User: The target is an S-protein homolog from Brassiceae, possibly a single domain of it, and the binder is an antibody Fv.

Target: MFRLTIILILLSVYTEQASGGSFFLYNQVRHGVLMKVHCKSGDSDRGWHVRKYGGFYGFDFKDHILDKTLYWCNVWSGPNFSRNASFVAYESKLYKHRNNWIRWSIRGDGIYESINGATPWKFKYHWYGTPL

Starting binder: VH: QVQLVESGAEVKKPGSSVKVSCKASGGSFSIRGMSWVRQAPGQGPEWMGGIMPNFGTAKYAPKFQGRVTITADDFAGTVYMELSSLRSEDTAMYYCAKPGLGVTSQSLNVWGKGTTVTVSS VL: QSVLTQPPSVSAAPGQKVTISCSGSSSNIEVEDVSWYQQLPGTAPKLLIYDDNKRPSGIPDRFSGSKSGTSATLGITGLQTGDEADYYCGTWDFDPTRSVVFGGGTKLTVL

The two are predicted to dock like this:
């Protein structure tokens, strides 16, 4: 009885502590250059989205402690979307804290990350395809 | 489930300022992406500005630039909107709104009930 | 004078289908995601469609969205008297406003 009551209390507290996560991709390639984005998770396809320079794409999602959260994104830019990059935009296992806010600066020279507002931005990925 | 509650209705004189708050509760969401939208009687909604998720700073619609200030207190879970130099045409319902879980951040899925600001002599 | 242009009203009988158009430009609808909102009298707007054609949880599939070029369309089938409301499209506009914009609204009457 006592051990079961403790387990039920802990489960109740645990389930009430659901956390959120978010990631955002920002088009900082160059004025006049579009960014195309396609993000997916294991159970969700977010579809294709286009953003002008200075525009952003992203959303909030549930990042429950028991659930693995993984979003994988493809981005395209340049004439006829001939340049591309693919990367993991959010992976809950990589972050030491909860309620993570992950930002991606999509620049002409590469893909940069900021975790929870950190500066300076960290270069992470190269573009593939024809240079701008 | 996130719920948004605006501060109470206000009656103001022309030329004064109003500061409305929006408190988020229920859940562990960031208040980044919170917008202020107003709606004058008999008219459609009008976006005033919001906290941009990419910078955590405010952006304003051109019509309100210079008169509106939007600030956030992440610790308190509260966003504020201050509108200065009030005129009678600022009489409207004022809403805070944000994207809900899984909704792309340009779309407003969670709305407060709204609060009225009346500007009269 | 709205950046996004909607017909001021549409009407149809219960059980029928109606469409509501939203005309924009290459600075908004063509290059950004379109949302649709329903506003019942005395209430806040309610999101019906986001990302051009997706429904939030709880929105029935008789509401649909589509986009072609600089125009977007909200479709409503199986009309009910409870669908009588104002409908607004919304999106980012990069020129000239550089902000979120809403259409002027369409009043749907179910006769």
């Amino acid at each position: 009885m006592f051990r079961l009551t403790i387990i039920l209390i802990l489960l109740s507290v645990y389930t009430e502590q659901a956390s959120g996560g978010s990631f955002f991709l920002y088009n900082q390639v160059r004025h006049g250059v579009l960014m195309k984005v396609h993000c997916k998770s294991g159970d969700s396809d977010r579809g294709w989205h286009v953003r002008k320079y200075g525009g952003f794409y992203g959303f909030d999602f549930k990042d429950h402690i028991l659930d693995k959260t993984l979003y994988w994104c493809n981005v395209w830019s340049g004439p006829n979307f001939s340049r591309n990059a693919s990367f993991v935009a959010y992976e809950s296992k990589l972050y030491k804290h909860r309620n993570n806010w992950i930002r991606w600066s999509i620049r002409g020279d590469g893909i940069y990350e900021s975790i929870n507002g950190a500066t300076p931005w960290k270069f992470k990925y190269h573009w593939y395809g024809t240079p701008l | 489930q996130v719920q948004l509650v605006e501060s109470g209705a206000e009656v103001k004189k022309p030329g004064s300022s109003v500061k409305v708050s929006c408190k988020a509760s229920g859940g562990s969401f960031s208040i980044r992406g919170m917008s202020w939208v107003r709606q004058a009687p008999g008219q459609g909604p009008e976006w005033m500005g919001g906290i941009m998720p990419n910078f955590g700073t405010a952006k304003y619609a051109p019509k309100f630039q210079g008169r509106v200030t939007i600030t956030a207190d992440d610790f308190a879970g509260t966003v504020y909107m201050e509108l200065s130099s009030l005129r009678s045409e600022d009489t409207a319902m004022y809403y805070c709104a944000k994207p809900g879980l899984g909704v792309t951040s340009q779309s407003l899925n969670v709305w407060g009930k709204g609060t009225t600001v009346t500007v009269s002599s | 004078q709205s950046v996004l242009t909607q017909p001021p009203s549409v009407s149809a009988a219960p059980g029928q289908k109606v469409t509501i158009s939203c005309s924009g430009s290459s600075s908004n609808i063509e290059v950004e995601d379109v949302s649709w909102y329903q506003q019942l009298p005395g209430t806040a707007p309610k999101l019906l469609i986001y990302d051009d054609n997706k429904r939030p949880s709880g929105i029935p599939d008789r509401f649909s969205g589509s986009k072609s070029g600089t125009s977007a369309t909200l479709g409503i089938t199986g009309l009910q008297t409870g669908d009588e409301a104002d409908y607004y499209c919304g999106t980012w506009d990069f020129d000239p406003t550089r902000s979120v914009v809403f259409g002027g609204g369409t009043k749907l009457t179910v006769l």

Where does the antibody sit?

Expert: It covers a site made mostly of strands, centered on target residues R46 to K62, with F24, W101 and R103 alongside. H: and L: mark the binder's heavy and light chains, and target residues have no prefix. Numbering is sequential along each chain, not an antibody scheme. All structures and outcomes here are computed, and none is confirmed by experiment.

User: The starting binder is the first reference, meaning the best design so far. Does H:G100H bind more tightly?

Expert: No, predicted binding is weaker. In CDR-H3, glycine and histidine both only graze D60. Neighboring H:L101 trades its packing against D60 for a backbone hydrogen bond, and H:S105 loses contact with F24. The loop may need glycine's small size or flexibility here.

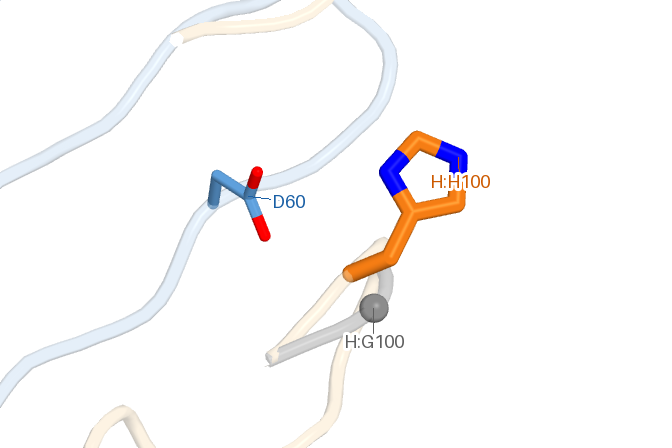
H:G100H beside target D60, with the old side chain in gray, the new one in orange and target residues in blue. Here and below, any dashes link polar atoms that lie close in one sampled model; only those that persist from model to model count as bonds in the text.

User: How would binding shift with H:N54W+H:V103K?

Expert: It would likely weaken sharply. In the reference, H:N54 of CDR-H2 rests against F56 and hydrogen-bonds to R103 through its backbone, while H:V103 of CDR-H3 brushes R46 and F59. The variant cannot be placed reliably, so its contacts are unknown. Tryptophan might crowd the site, or lysine might repel R46, but this trial cannot separate them.

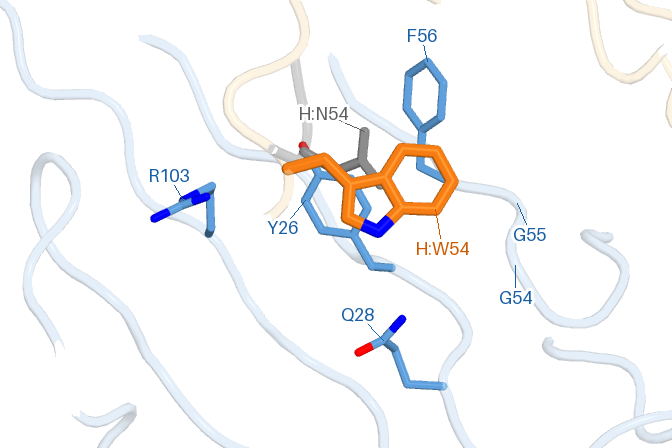
H:N54W with target Y26, F56 and R103.

User: Is H:L101V+H:G102L beneficial, detrimental or neutral?

Expert: Strongly detrimental, by prediction. H:L101 lies against D60, F61 and K62, which the shorter valine hardly reaches. Leucine at H:102 keeps the backbone hydrogen bonds to R46 and D60 and adds packing against R46, F59 and F61, while L:D33 loses its packing on H49 of the target. The added contacts apparently do not compensate, though neither mutation can be blamed individually.

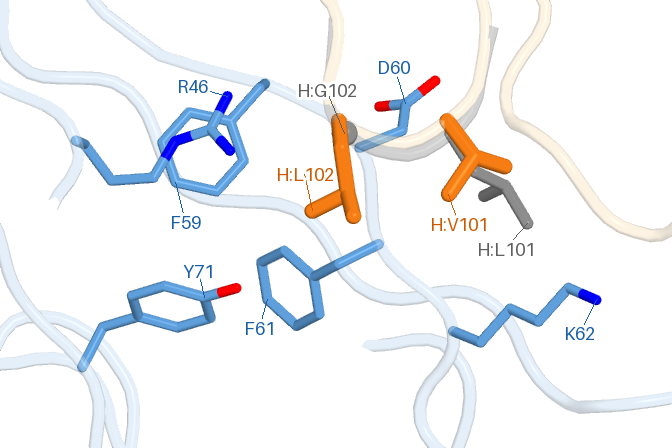
H:L101V+H:G102L with target R46, F59, D60, F61 and K62.

User: Any binding benefit from H:G100A+H:S105L?

Expert: None, it is a large predicted liability. Alanine loses the faint contact with D60. Leucine still touches F24 but gives up serine's hydrogen bonds to the G58 backbone. H:T104 also leaves Y57, H:Q106 loses its bond to the F56 backbone, and L:D33 packs less against H49, although L:S27 gains a bond to K52. Together, the mutations seem to unseat CDR-H3 from the target strand.

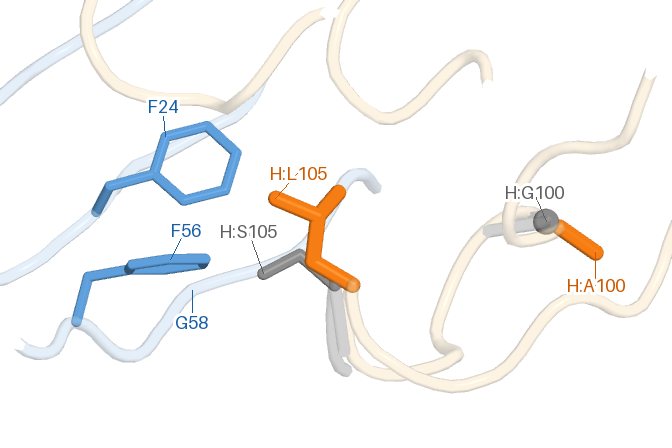
H:G100A+H:S105L with target F24, F56 and G58.

User: Does H:P99S+H:G100R bind more tightly than the reference?

Expert: No, binding is expected to be far weaker. H:P99 has no lasting target contact and H:G100 only skims D60. The variant's placement is too uncertain to read contacts from. This proline and glycine may shape CDR-H3, which would fit the losses in the other trials replacing H:G100.

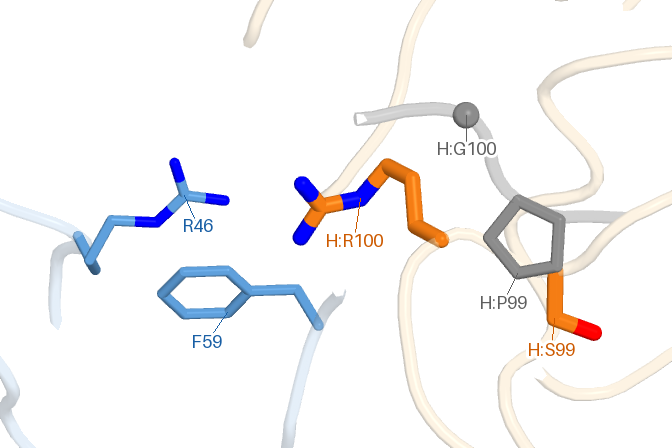
H:P99S+H:G100R laid onto the earlier design's pose, with target R46 and F59.

User: What would L:D95E do to binding?

Expert: It would probably not shift it. Aspartate and glutamate at this CDR-L3 position both sit at the fringe of K52, so the same charge on a longer side chain makes no new interaction. The reference stays.

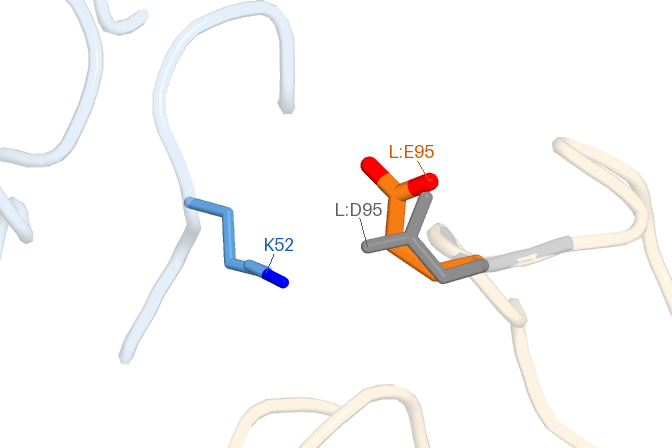
L:D95E near target K52.

User: Which label fits H:R32Y+L:D95E: beneficial, detrimental or neutral?

Expert: Detrimental, with a large predicted loss. In CDR-H1, tyrosine lies against W101 as arginine does. L:E95 drifts from K52, and H:Q106 gains packing against F56. Since L:D95E alone is neutral, H:R32Y is the likely cause. The contacts do not show why, though arginine can offer a tryptophan ring a cation–π interaction that tyrosine cannot.

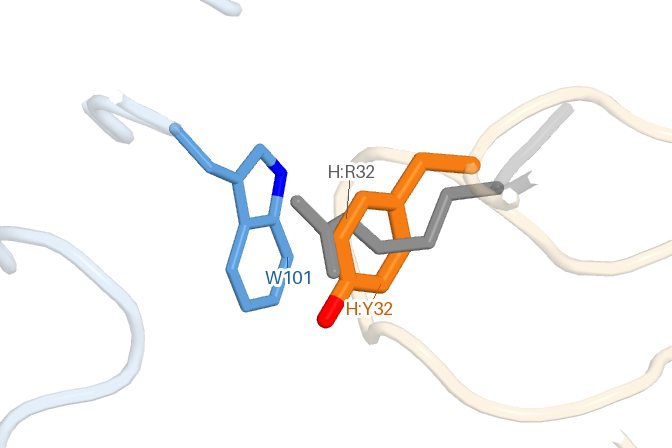
H:R32Y beside target W101.

User: Is there any binding benefit from L:E32R?

Expert: No, it is predicted to be a major liability. L:E32 in CDR-L1 forms a salt bridge with R51. Arginine still touches R51 but sets positive charge against positive charge, the probable source of the loss. H:S105 also loses contact with F24, H:Q106 with the F56 backbone, and L:F94 with G55.

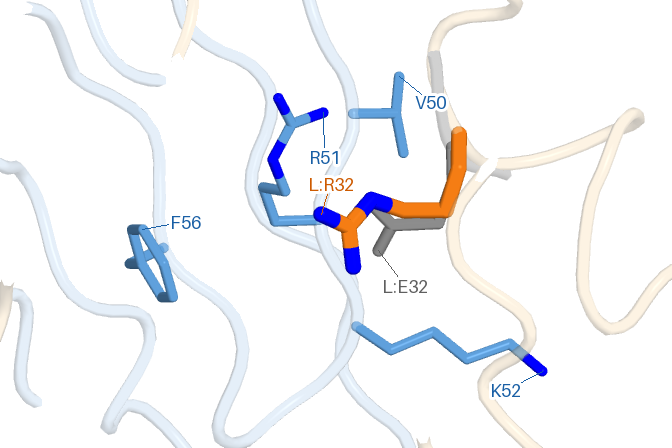
L:E32R with target V50, R51, K52 and F56.

User: Does L:S27A bind more tightly than the reference?

Expert: Yes, it is predicted to bind more tightly. Serine at this CDR-L1 position scarcely meets K52, whereas alanine hydrogen-bonds to it through the backbone. A methyl group cannot make that bond itself, so the mutation presumably lets the loop settle into a better position. L:S27A is carried forward as the new reference.

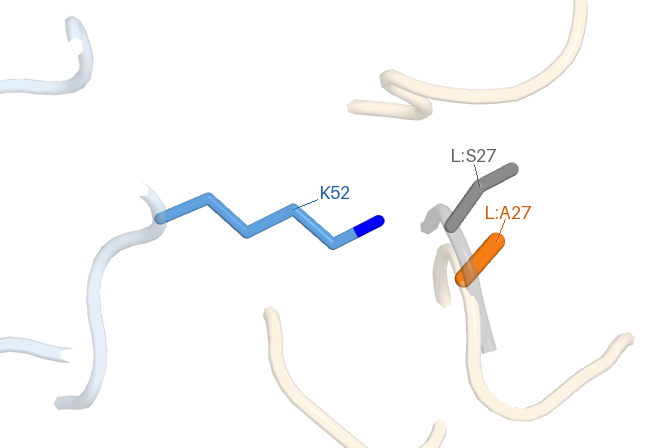
L:S27A beside target K52.

User: How would binding respond to L:F94V?

Expert: It would probably stay about the same. In the reference, this CDR-L3 phenylalanine rests on G55. Valine contacts K52 instead, and L:W92 gains packing against F56. The exchange looks even, and the reference is unchanged.

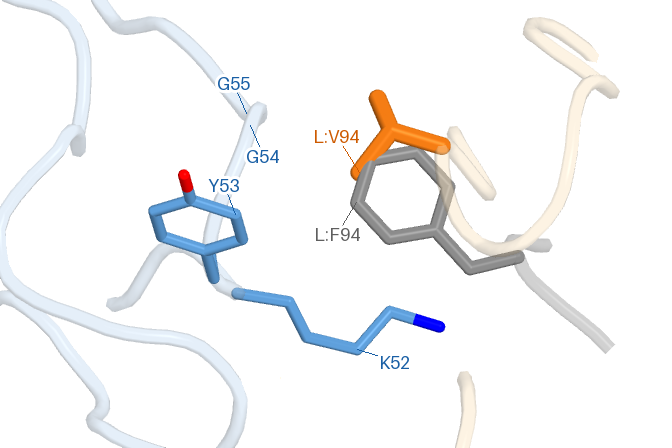
L:F94V with target K52, Y53, G54 and G55, the old binder laid onto the new pose.

User: Beneficial, detrimental or neutral: L:F94V+L:R98P?

Expert: Beneficial, the predictions say. Valine trades G55 for K52 and G54, and L:W92 again meets F56. Neither arginine nor proline at L:98 holds a target contact. Because L:F94V alone is neutral, the gain points to L:R98P, by itself or with valine. Proline may stiffen CDR-L3 in a useful shape. Both mutations join L:S27A in the reference.

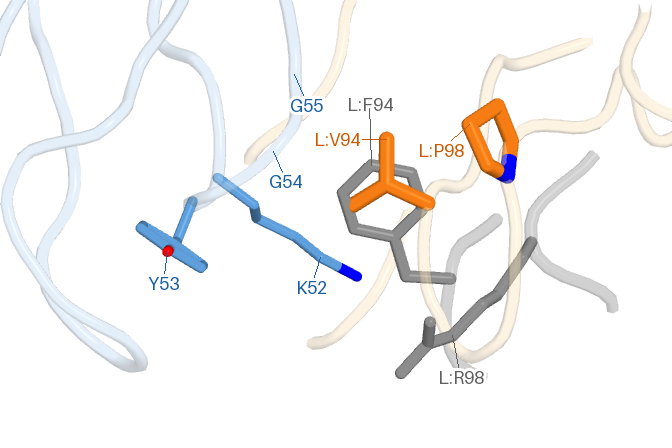
L:F94V+L:R98P with target K52, Y53, G54 and G55, the old binder laid onto the new pose.

User: Any benefit to binding from H:G33N+L:V31T?

Expert: None, it is a predicted liability. H:33 in CDR-H1 stays off the target with either residue, and threonine in CDR-L1 lies against K52 as valine does. L:E32 gains packing against R51 and a bond to the K52 backbone, but H:N54 loses F24 and H:S105 loses a hydrogen bond to the G58 backbone. Those losses may outweigh the gains, and either mutation could be responsible.

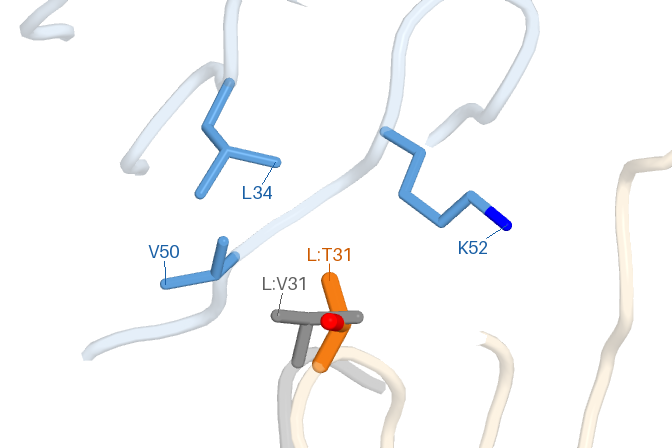
L:V31T with target L34, V50 and K52.

User: Does H:V103Q bind more tightly than the reference?

Expert: No, modelled binding is weaker. Valine has only glancing contact with R46 and F59, and glutamine merely adds a similar touch on G58. Nearby, H:S105 loses a hydrogen bond to the G58 backbone. With lysine also part of a losing pair, long polar side chains here may disturb the loop.

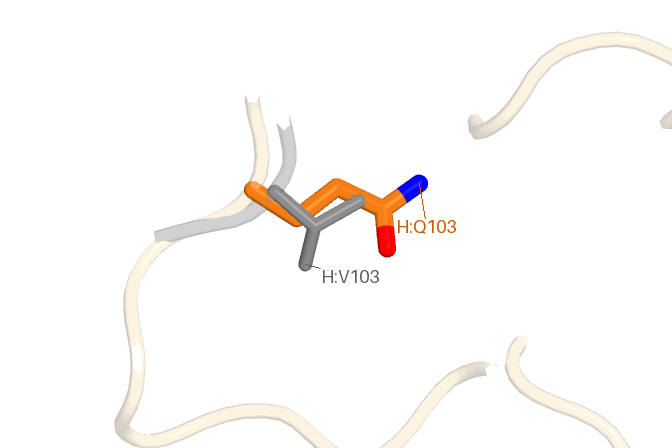
H:V103Q, with no target residue close enough to be drawn.

User: How would binding shift with H:S30N?

Expert: Probably not at all. Serine in CDR-H1 makes no stable target contact, while asparagine reaches D60 with a hydrogen bond. That bond may only replace one to water. The reference stays.

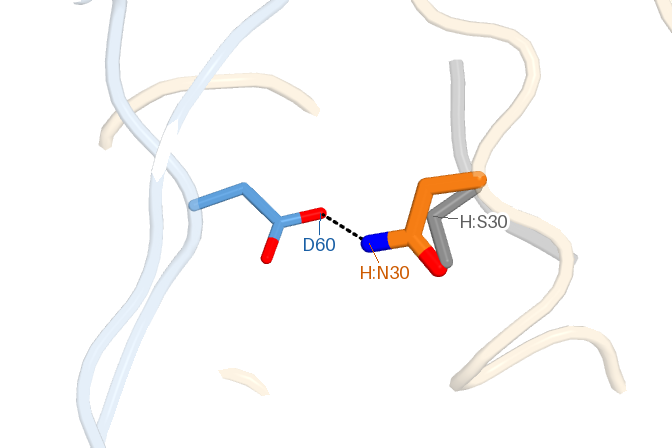
H:S30N beside target D60.

User: Which design is best overall, and what does this target want?

Expert: The best carries L:S27A+L:F94V+L:R98P. Its predicted binding is far better than the starting binder's, and its interface is modelled with confidence.

Final binder: VH: QVQLVESGAEVKKPGSSVKVSCKASGGSFSIRGMSWVRQAPGQGPEWMGGIMPNFGTAKYAPKFQGRVTITADDFAGTVYMELSSLRSEDTAMYYCAKPGLGVTSQSLNVWGKGTTVTVSS VL: QSVLTQPPSVSAAPGQKVTISCSGSSANIEVEDVSWYQQLPGTAPKLLIYDDNKRPSGIPDRFSGSKSGTSATLGITGLQTGDEADYYCGTWDVDPTPSVVFGGGTKLTVL

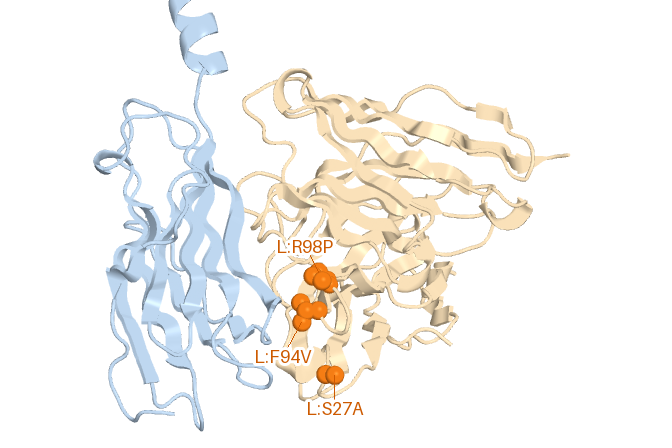
The whole final complex, with the target in pale blue, the binder in pale orange and side chains that differ from the start as orange spheres.

The predictions favor leaving CDR-H3 intact along the target strand: glycine at H:100, leucine at H:101 against D60 to K62, valine at H:103, and backbone-directed hydrogen bonds from H:G102, H:S105 and H:Q106. H:K98 supplies a positive charge for D60. Nearby, H:P53 and H:N54 cover F24 and F56, and W101 appears to prefer arginine to tyrosine at H:32.

On the light chain, they favor acidic residues facing R51 and K52, as L:D33 and L:D93 do in the final model, with alanine at L:27 and valine at L:94 paired with proline at L:98. They argue against a positive charge at L:32, bulkier residues in the middle of CDR-H3, and mutations that cost H:S105 its hold on G58.